The binder covered a largely helical face of cytochrome c' from Rubrivivax gelatinosus, where alanines and glycines form a shallow nonpolar patch around a phenylalanine, bordered by polar and charged side chains.

Target sequence: QFQKPGDAIEYRQSAFTLIANHFGRVAAMAQGKAPFDAKVAAENIALVSTLSKLPLTAFGPGTDKGHGTEAKPAVWSDAAGFKAAADKFAAAVDKLDAAGKTGDFAQIKAAVGETGGACKGCHDKFKEK

Starting 82-residue minibinder: DDEDAEKAELRIKLRALIAQLKELRAIVDDPEDAEFIEFMIDQLEEALKHPDEYGWLIYLFGDDTLWVLRERHRARQARKRQ

A model of the two together, with the target as the first chain:
Amino acid sequence: QFQKPGDAIEYRQSAFTLIANHFGRVAAMAQGKAPFDAKVAAENIALVSTLSKLPLTAFGPGTDKGHGTEAKPAVWSDAAGFKAAADKFAAAVDKLDAAGKTGDFAQIKAAVGETGGACKGCHDKFKEK
Amino acid sequence: DDEDAEKAELRIKLRALIAQLKELRAIVDDPEDAEFIEFMIDQLEEALKHPDEYGWLIYLFGDDTLWVLRERHRARQARKRQ
């Protein structure tokens, strides 16, 4: 549990930055910008799976202001909607993790796109930008 | 139509984020942060060419990441001036 609301905001921002790094590496392979390496993809995907659970624990009361956060008030006023979007994202990440374990490029690329769609869906409703 | 307007808005947002990352890249000298910023710029430029396929990257490399990198740069500059 976080001692200060600012600590929670910093925690989720740090987690999202790590997710961006590791998911970005898999996305680069899916784009053809980096050579595909099934082991590297699976390793980064496993990190994404673990990391993706962390920021969702850090949206407690009072974390709507400070540290440049752009989370919309709807995160707290429509908690059921936020949970539904988070569950959809978690489900997409679970599929991504499963695809990573297959080592199959086509399956990984499809799951990257689906996970990207889940990112968009949550951001459209719950982030100011 | 609505789809064309959505793509135009997405391209505007992508260009704005790329510009902000390029501005930050110009002042960041930490090699790991510089590499990550260049990596994001490269991927977002690809998204600009293929927004239907890769436009979602803007949601991955959004404001939380930019904020964290800016704060890391500011902290490094403060320590250097001590």

Every structure and binding outcome described here was computed, not measured. Each design was made from the best one so far, called the template. Mutations always refer to the binder, and their contact partners to the target.

## Design 1

L57I+L60K+T65Y changed L60, which packed against target I19, A20 and F23, and two residues with marginal contacts. For predicted binding, the combination was very harmful, leaving no reliable pose. Burying lysine's charge in the nonpolar patch was one plausible cause.

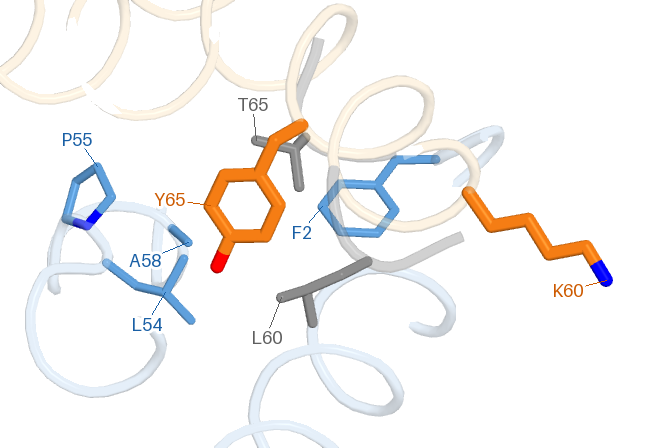
T65Y and L60K near target F2, L54, P55 and A58, with the template overlaid on the new pose (old side chains gray, new orange, target blue). These views use one predicted model apiece and draw its polar contacts as dashes; the text follows the consensus of the predictions, so the two can differ.

## Design 2

Q43S+W56Q+F61W altered Q43, hydrogen-bonded to the target's G24 backbone; W56, lying on F23, A27, V112 and G116; and F61, lying on A20 and G24. The modelled grip loosened sharply, and placement became uncertain. Losing tryptophan's broad nonpolar face may have contributed.

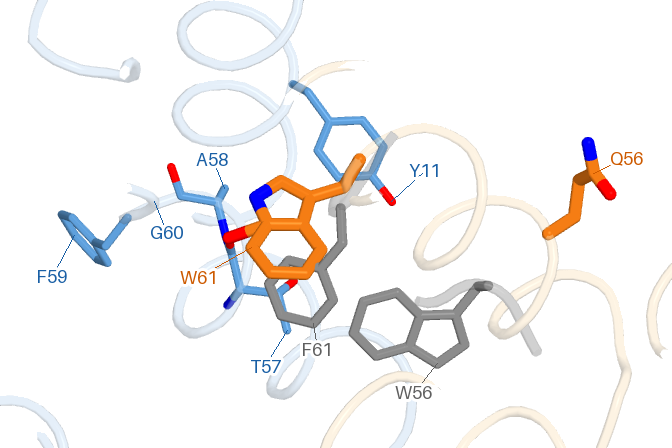
F61W and W56Q, template overlaid, with target Y11, T57 and F59.

## Design 3

K13D+D64E+W67N replaced K13, which grazed target K129; D64, which touched Q13; and W67, which contacted Q13, H67 and G68. The variant ranked about equally with the template for predicted binding and was not kept. Binder D13 gained a salt bridge to K129 and E64 a hydrogen bond to Q13, perhaps offsetting the lost tryptophan packing.

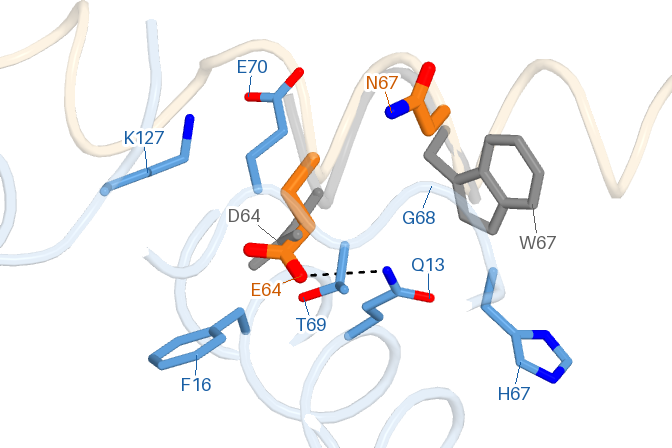
D64E and W67N with target Q13, H67, G68 and E70.

## Design 4

E6W+F36T+W56V+Y59Q removed E6's salt bridge to target K120 and three aromatics: F36 on A20 and N21, W56 on the F23 patch, and Y59 on C119, K120 and H123. The set was predicted to be severely harmful. No dependable complex emerged, possibly because smaller side chains covered the shallow surface poorly.

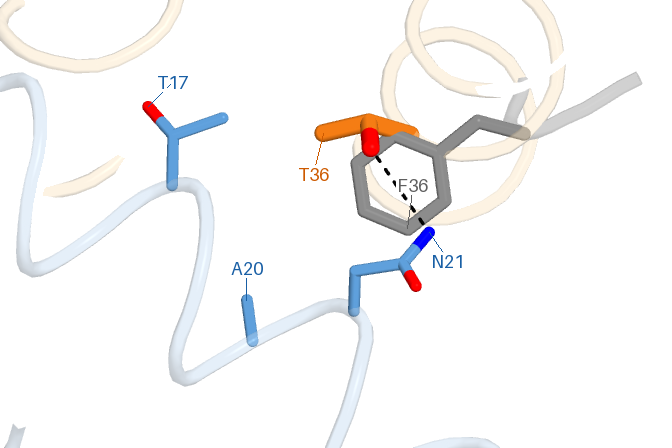
F36T with target T17, A20 and N21.

## Design 5

F36Y+Y59W+W67N altered the aromatics facing target A20, H123 and H67, respectively. The computed grip was greatly loosened, with no clear binding mode. Since design 3 had tolerated W67N, suspicion fell on the enlarged rings at 36 and 59.

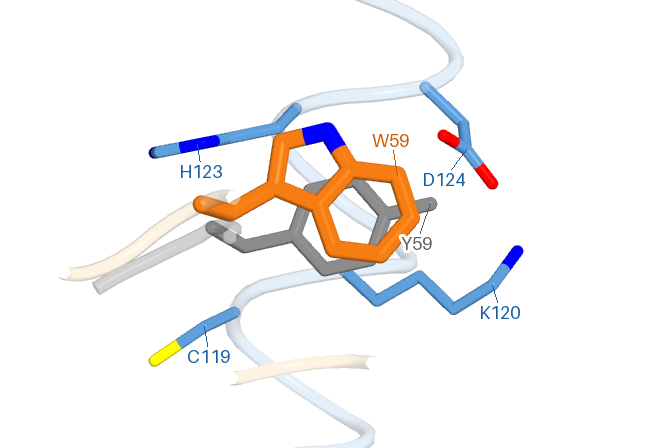
Y59W with target C119, K120, H123 and D124.

## Design 6

F36R+D42W+Q43I+T65L changed F36 and Q43, which contacted the target helix bearing A20 and G24, along with D42 and T65, which only brushed the target. The variant ranked far lower for predicted binding and could not be placed reliably. Arginine may have suited the surface around A20 poorly, though no mutation was isolated.

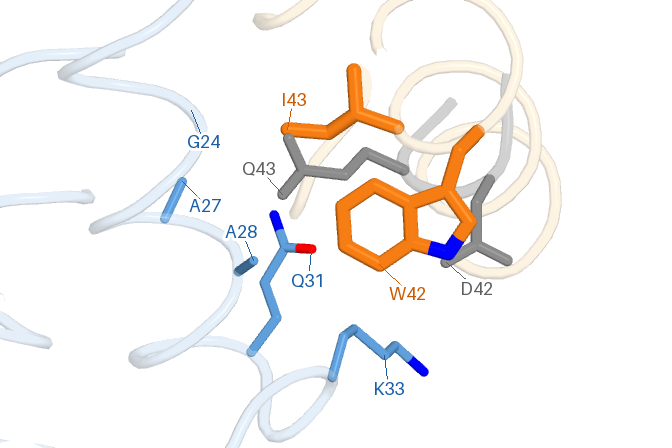
Q43I and D42W with target G24, A28, Q31 and K33.

## Design 7

F36L+W56F+D63K shrank the aromatics on target A20 and F23 and reversed a charge beside E70. For modelled binding, this was very harmful. The pose was unresolved even though lysine should relieve repulsion from E70, suggesting that aromatic size or shape mattered.

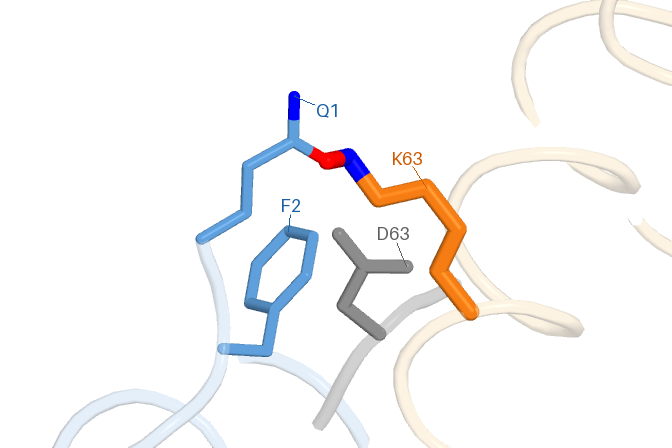
D63K, template overlaid, with target Q1 and F2.

## Design 8

A5D+Q43L+L57F+T65V altered Q43, which contacted target G24 and A28, and three residues with little or no contact. The expected grip weakened greatly, and no trustworthy pose remained. The original contacts did not explain so large a loss.

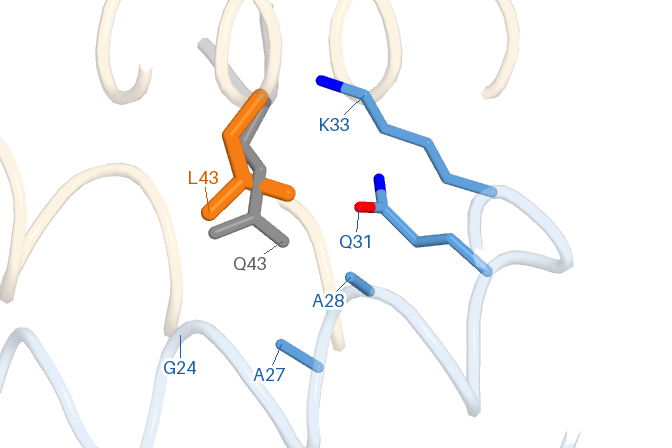
Q43L with target G24, A27, A28 and Q31.

## Design 9

F39M+Y54W+E71R replaced F39, on target G24, R25 and A28; Y54, on Q31; and E71, which had no stable partner. The variant ranked far higher for predicted binding and became the template. M39 retained G24 and R25, W54 added A30, and R71 formed a salt bridge with E10. Charge pairing and a more adaptable side chain at 39 were plausible contributors, but were not tested separately.

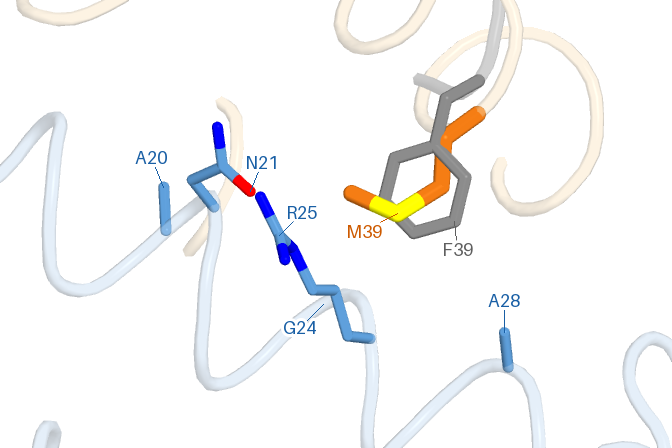
F39M with target G24, R25 and A28.

## Design 10

P51V+Y59D+W67Y changed the noncontacting P51, Y59 on target C119, K120 and H123, and W67 on H67 and G68. The predicted effect was strongly harmful. Without a credible pose, the cause could have been either altered contacts or the loss of a proline shaping the binder's third helix.

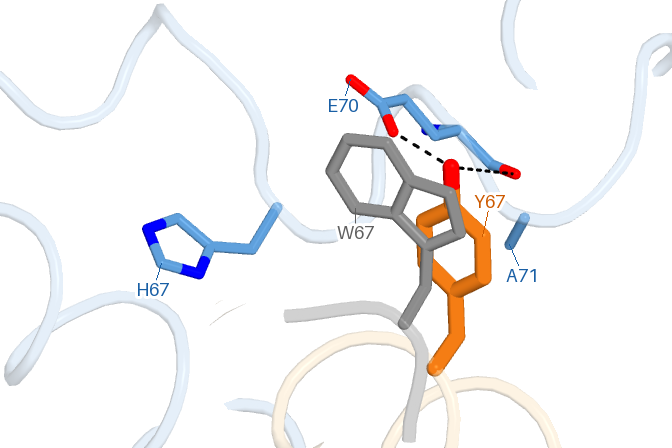
W67Y, template overlaid, with target H67, E70 and A71.

## Design 11

W54Q+D64N+T65R+R71H altered W54, on target A30 and Q31; T65, which skimmed T17 and A20; and D64 and R71, salt-bridged to K127 and E10. The modelled grip was much looser, with no settled orientation. Removing both bridging charges while introducing a bulky arginine may have been responsible.

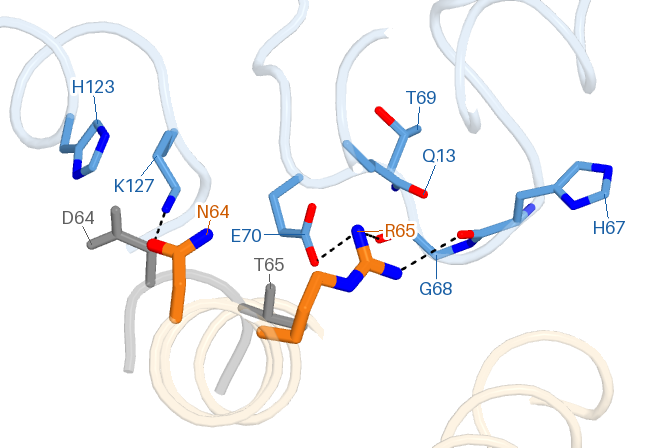
T65R and D64N, template overlaid, with target Q13, E70 and K127.

## Design 12

D1G+E38Q+W54Y+T65V changed two noncontacting residues, W54 on target A30 and Q31, and T65 near T17. Predicted binding ranked about level with the template, which was retained. Y54 lost A30, while V65 packed on T17. Tryptophan at 54 therefore seemed dispensable, although valine may have compensated.

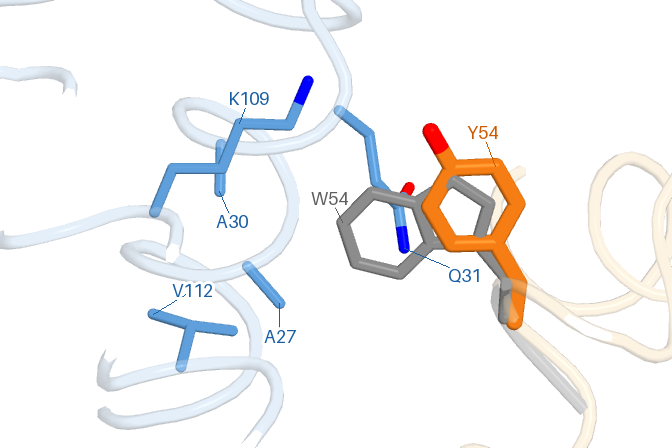
W54Y with target A30 and Q31.

## Design 13

Y59D+W67Y+R70E replaced the aromatics on target H123 and H67, plus the noncontacting R70. For computed binding, this was essentially inconsequential, and the template stood. D59 lost C119 and lay near the like-charged D124, but gained a backbone hydrogen bond with H123. Y67 hydrogen-bonded to the H67 backbone. Their tolerance here implicated P51V in design 10.

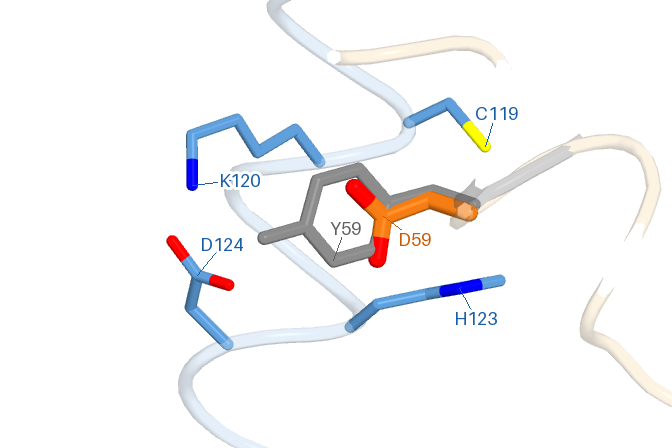
Y59D with target C119, K120, H123 and D124.

## Design 14

Q43L+Y59D+W67Y combined the same two aromatic replacements with a change at Q43, which contacted target G24, A28 and Q31. The predicted grip tightened slightly, and all three were carried forward. L43 gave up the G24 hydrogen bond but packed across G24, A27, A28 and Q31, making a backbone hydrogen bond with Q31. Comparison with design 13 suggested that leucine suited this alanine-rich stretch. With Q43L and T65V each now tolerated, A5D or L57F became likelier causes of the loss in design 8.

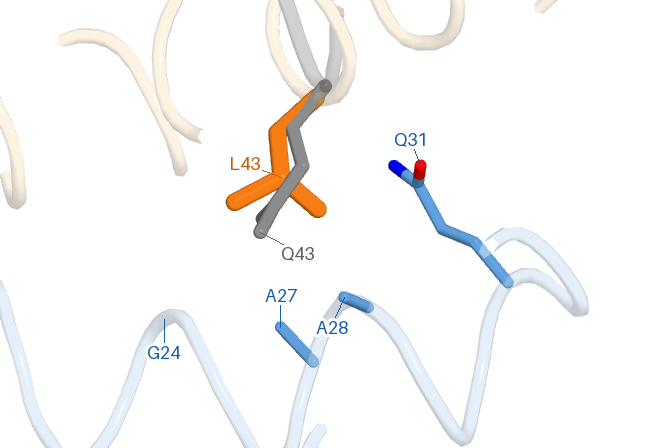
Q43L with target G24, A27, A28 and Q31.

## Design 15

D1S+E3K+L14I+I18L changed residues at the binder's N-terminus and in its first helix, none in steady contact with the target. The variant ranked slightly higher for predicted binding and became the template. The new residues also lacked stable partners, so contacts did not explain the gain.

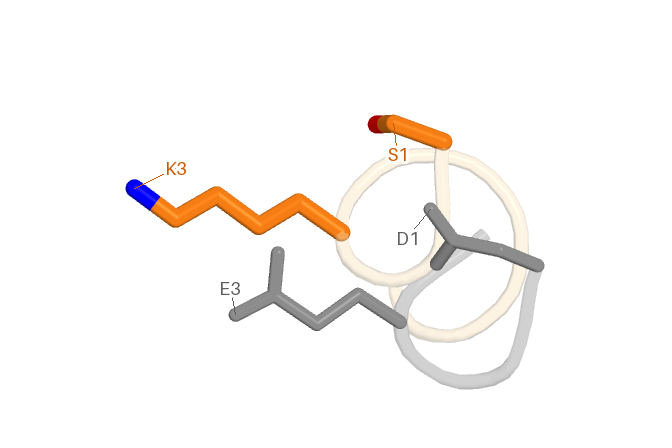
D1S and E3K, template overlaid, with no target residue near enough to draw.

## Design 16

M39V+L43N+W56D+D59L replaced M39 and L43, which flanked target G24; W56, on F23, V112 and G116; and D59, on K120 and H123. The combination was highly harmful to modelled binding, yielding no convincing complex. Placing charged or polar groups at 56 and 43 against nonpolar surface probably contributed.

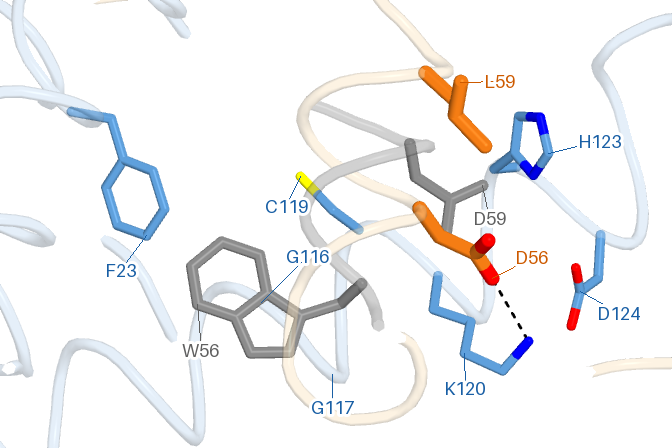
W56D and D59L with target F23, G116, K120 and H123.

## Design 17

M39T+L60H+V68N+R71N altered M39, on target N21, G24 and R25; L60, on A20 and F23; V68, on Q13 and T17; and R71, paired with E10. The computed grip loosened drastically, leaving the pose in doubt. The likely cost was making three hydrophobic contacts more polar while removing a salt bridge.

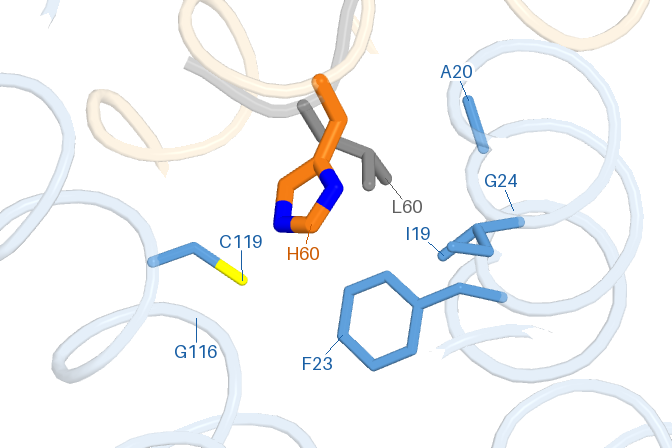
L60H with target I19, A20, F23 and G24.

## Final design and target preferences

Design 15 was the best overall, with a confidently modelled interface and predicted binding far better than at the start. It carried F39M+Y54W+E71R, Q43L+Y59D+W67Y and D1S+E3K+L14I+I18L.

Final sequence: SDKDAEKAELRIKIRALLAQLKELRAIVDDPEDAEFIEMMIDLLEEALKHPDEWGWLIDLFGDDTLYVLRRRHRARQARKRQ

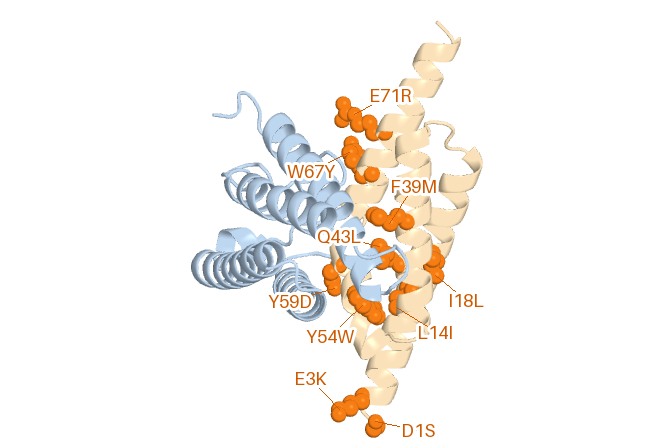
The final complex, with the target pale blue, the binder pale orange and side chains differing from the start as orange spheres.

The predictions favored a hydrophobic center: binder W56 and L60 against target F23, F36 and F61 against A20, and M39 and L43 along the stretch from G24 to A28. Around it they favored complementary charges, with binder R71, E46, E53 and D63 paired to target E10, K33, K109 and K129, respectively. The rim allowed more variety, accepting tyrosine or tryptophan at binder positions 54 and 67, and tyrosine or aspartate at 59.

The predictions argued against shrinking W56, putting polar or charged residues at 60, and replacing F36 or the noncontacting P51. Because every design combined several mutations, these preferences remain inferences about individual positions.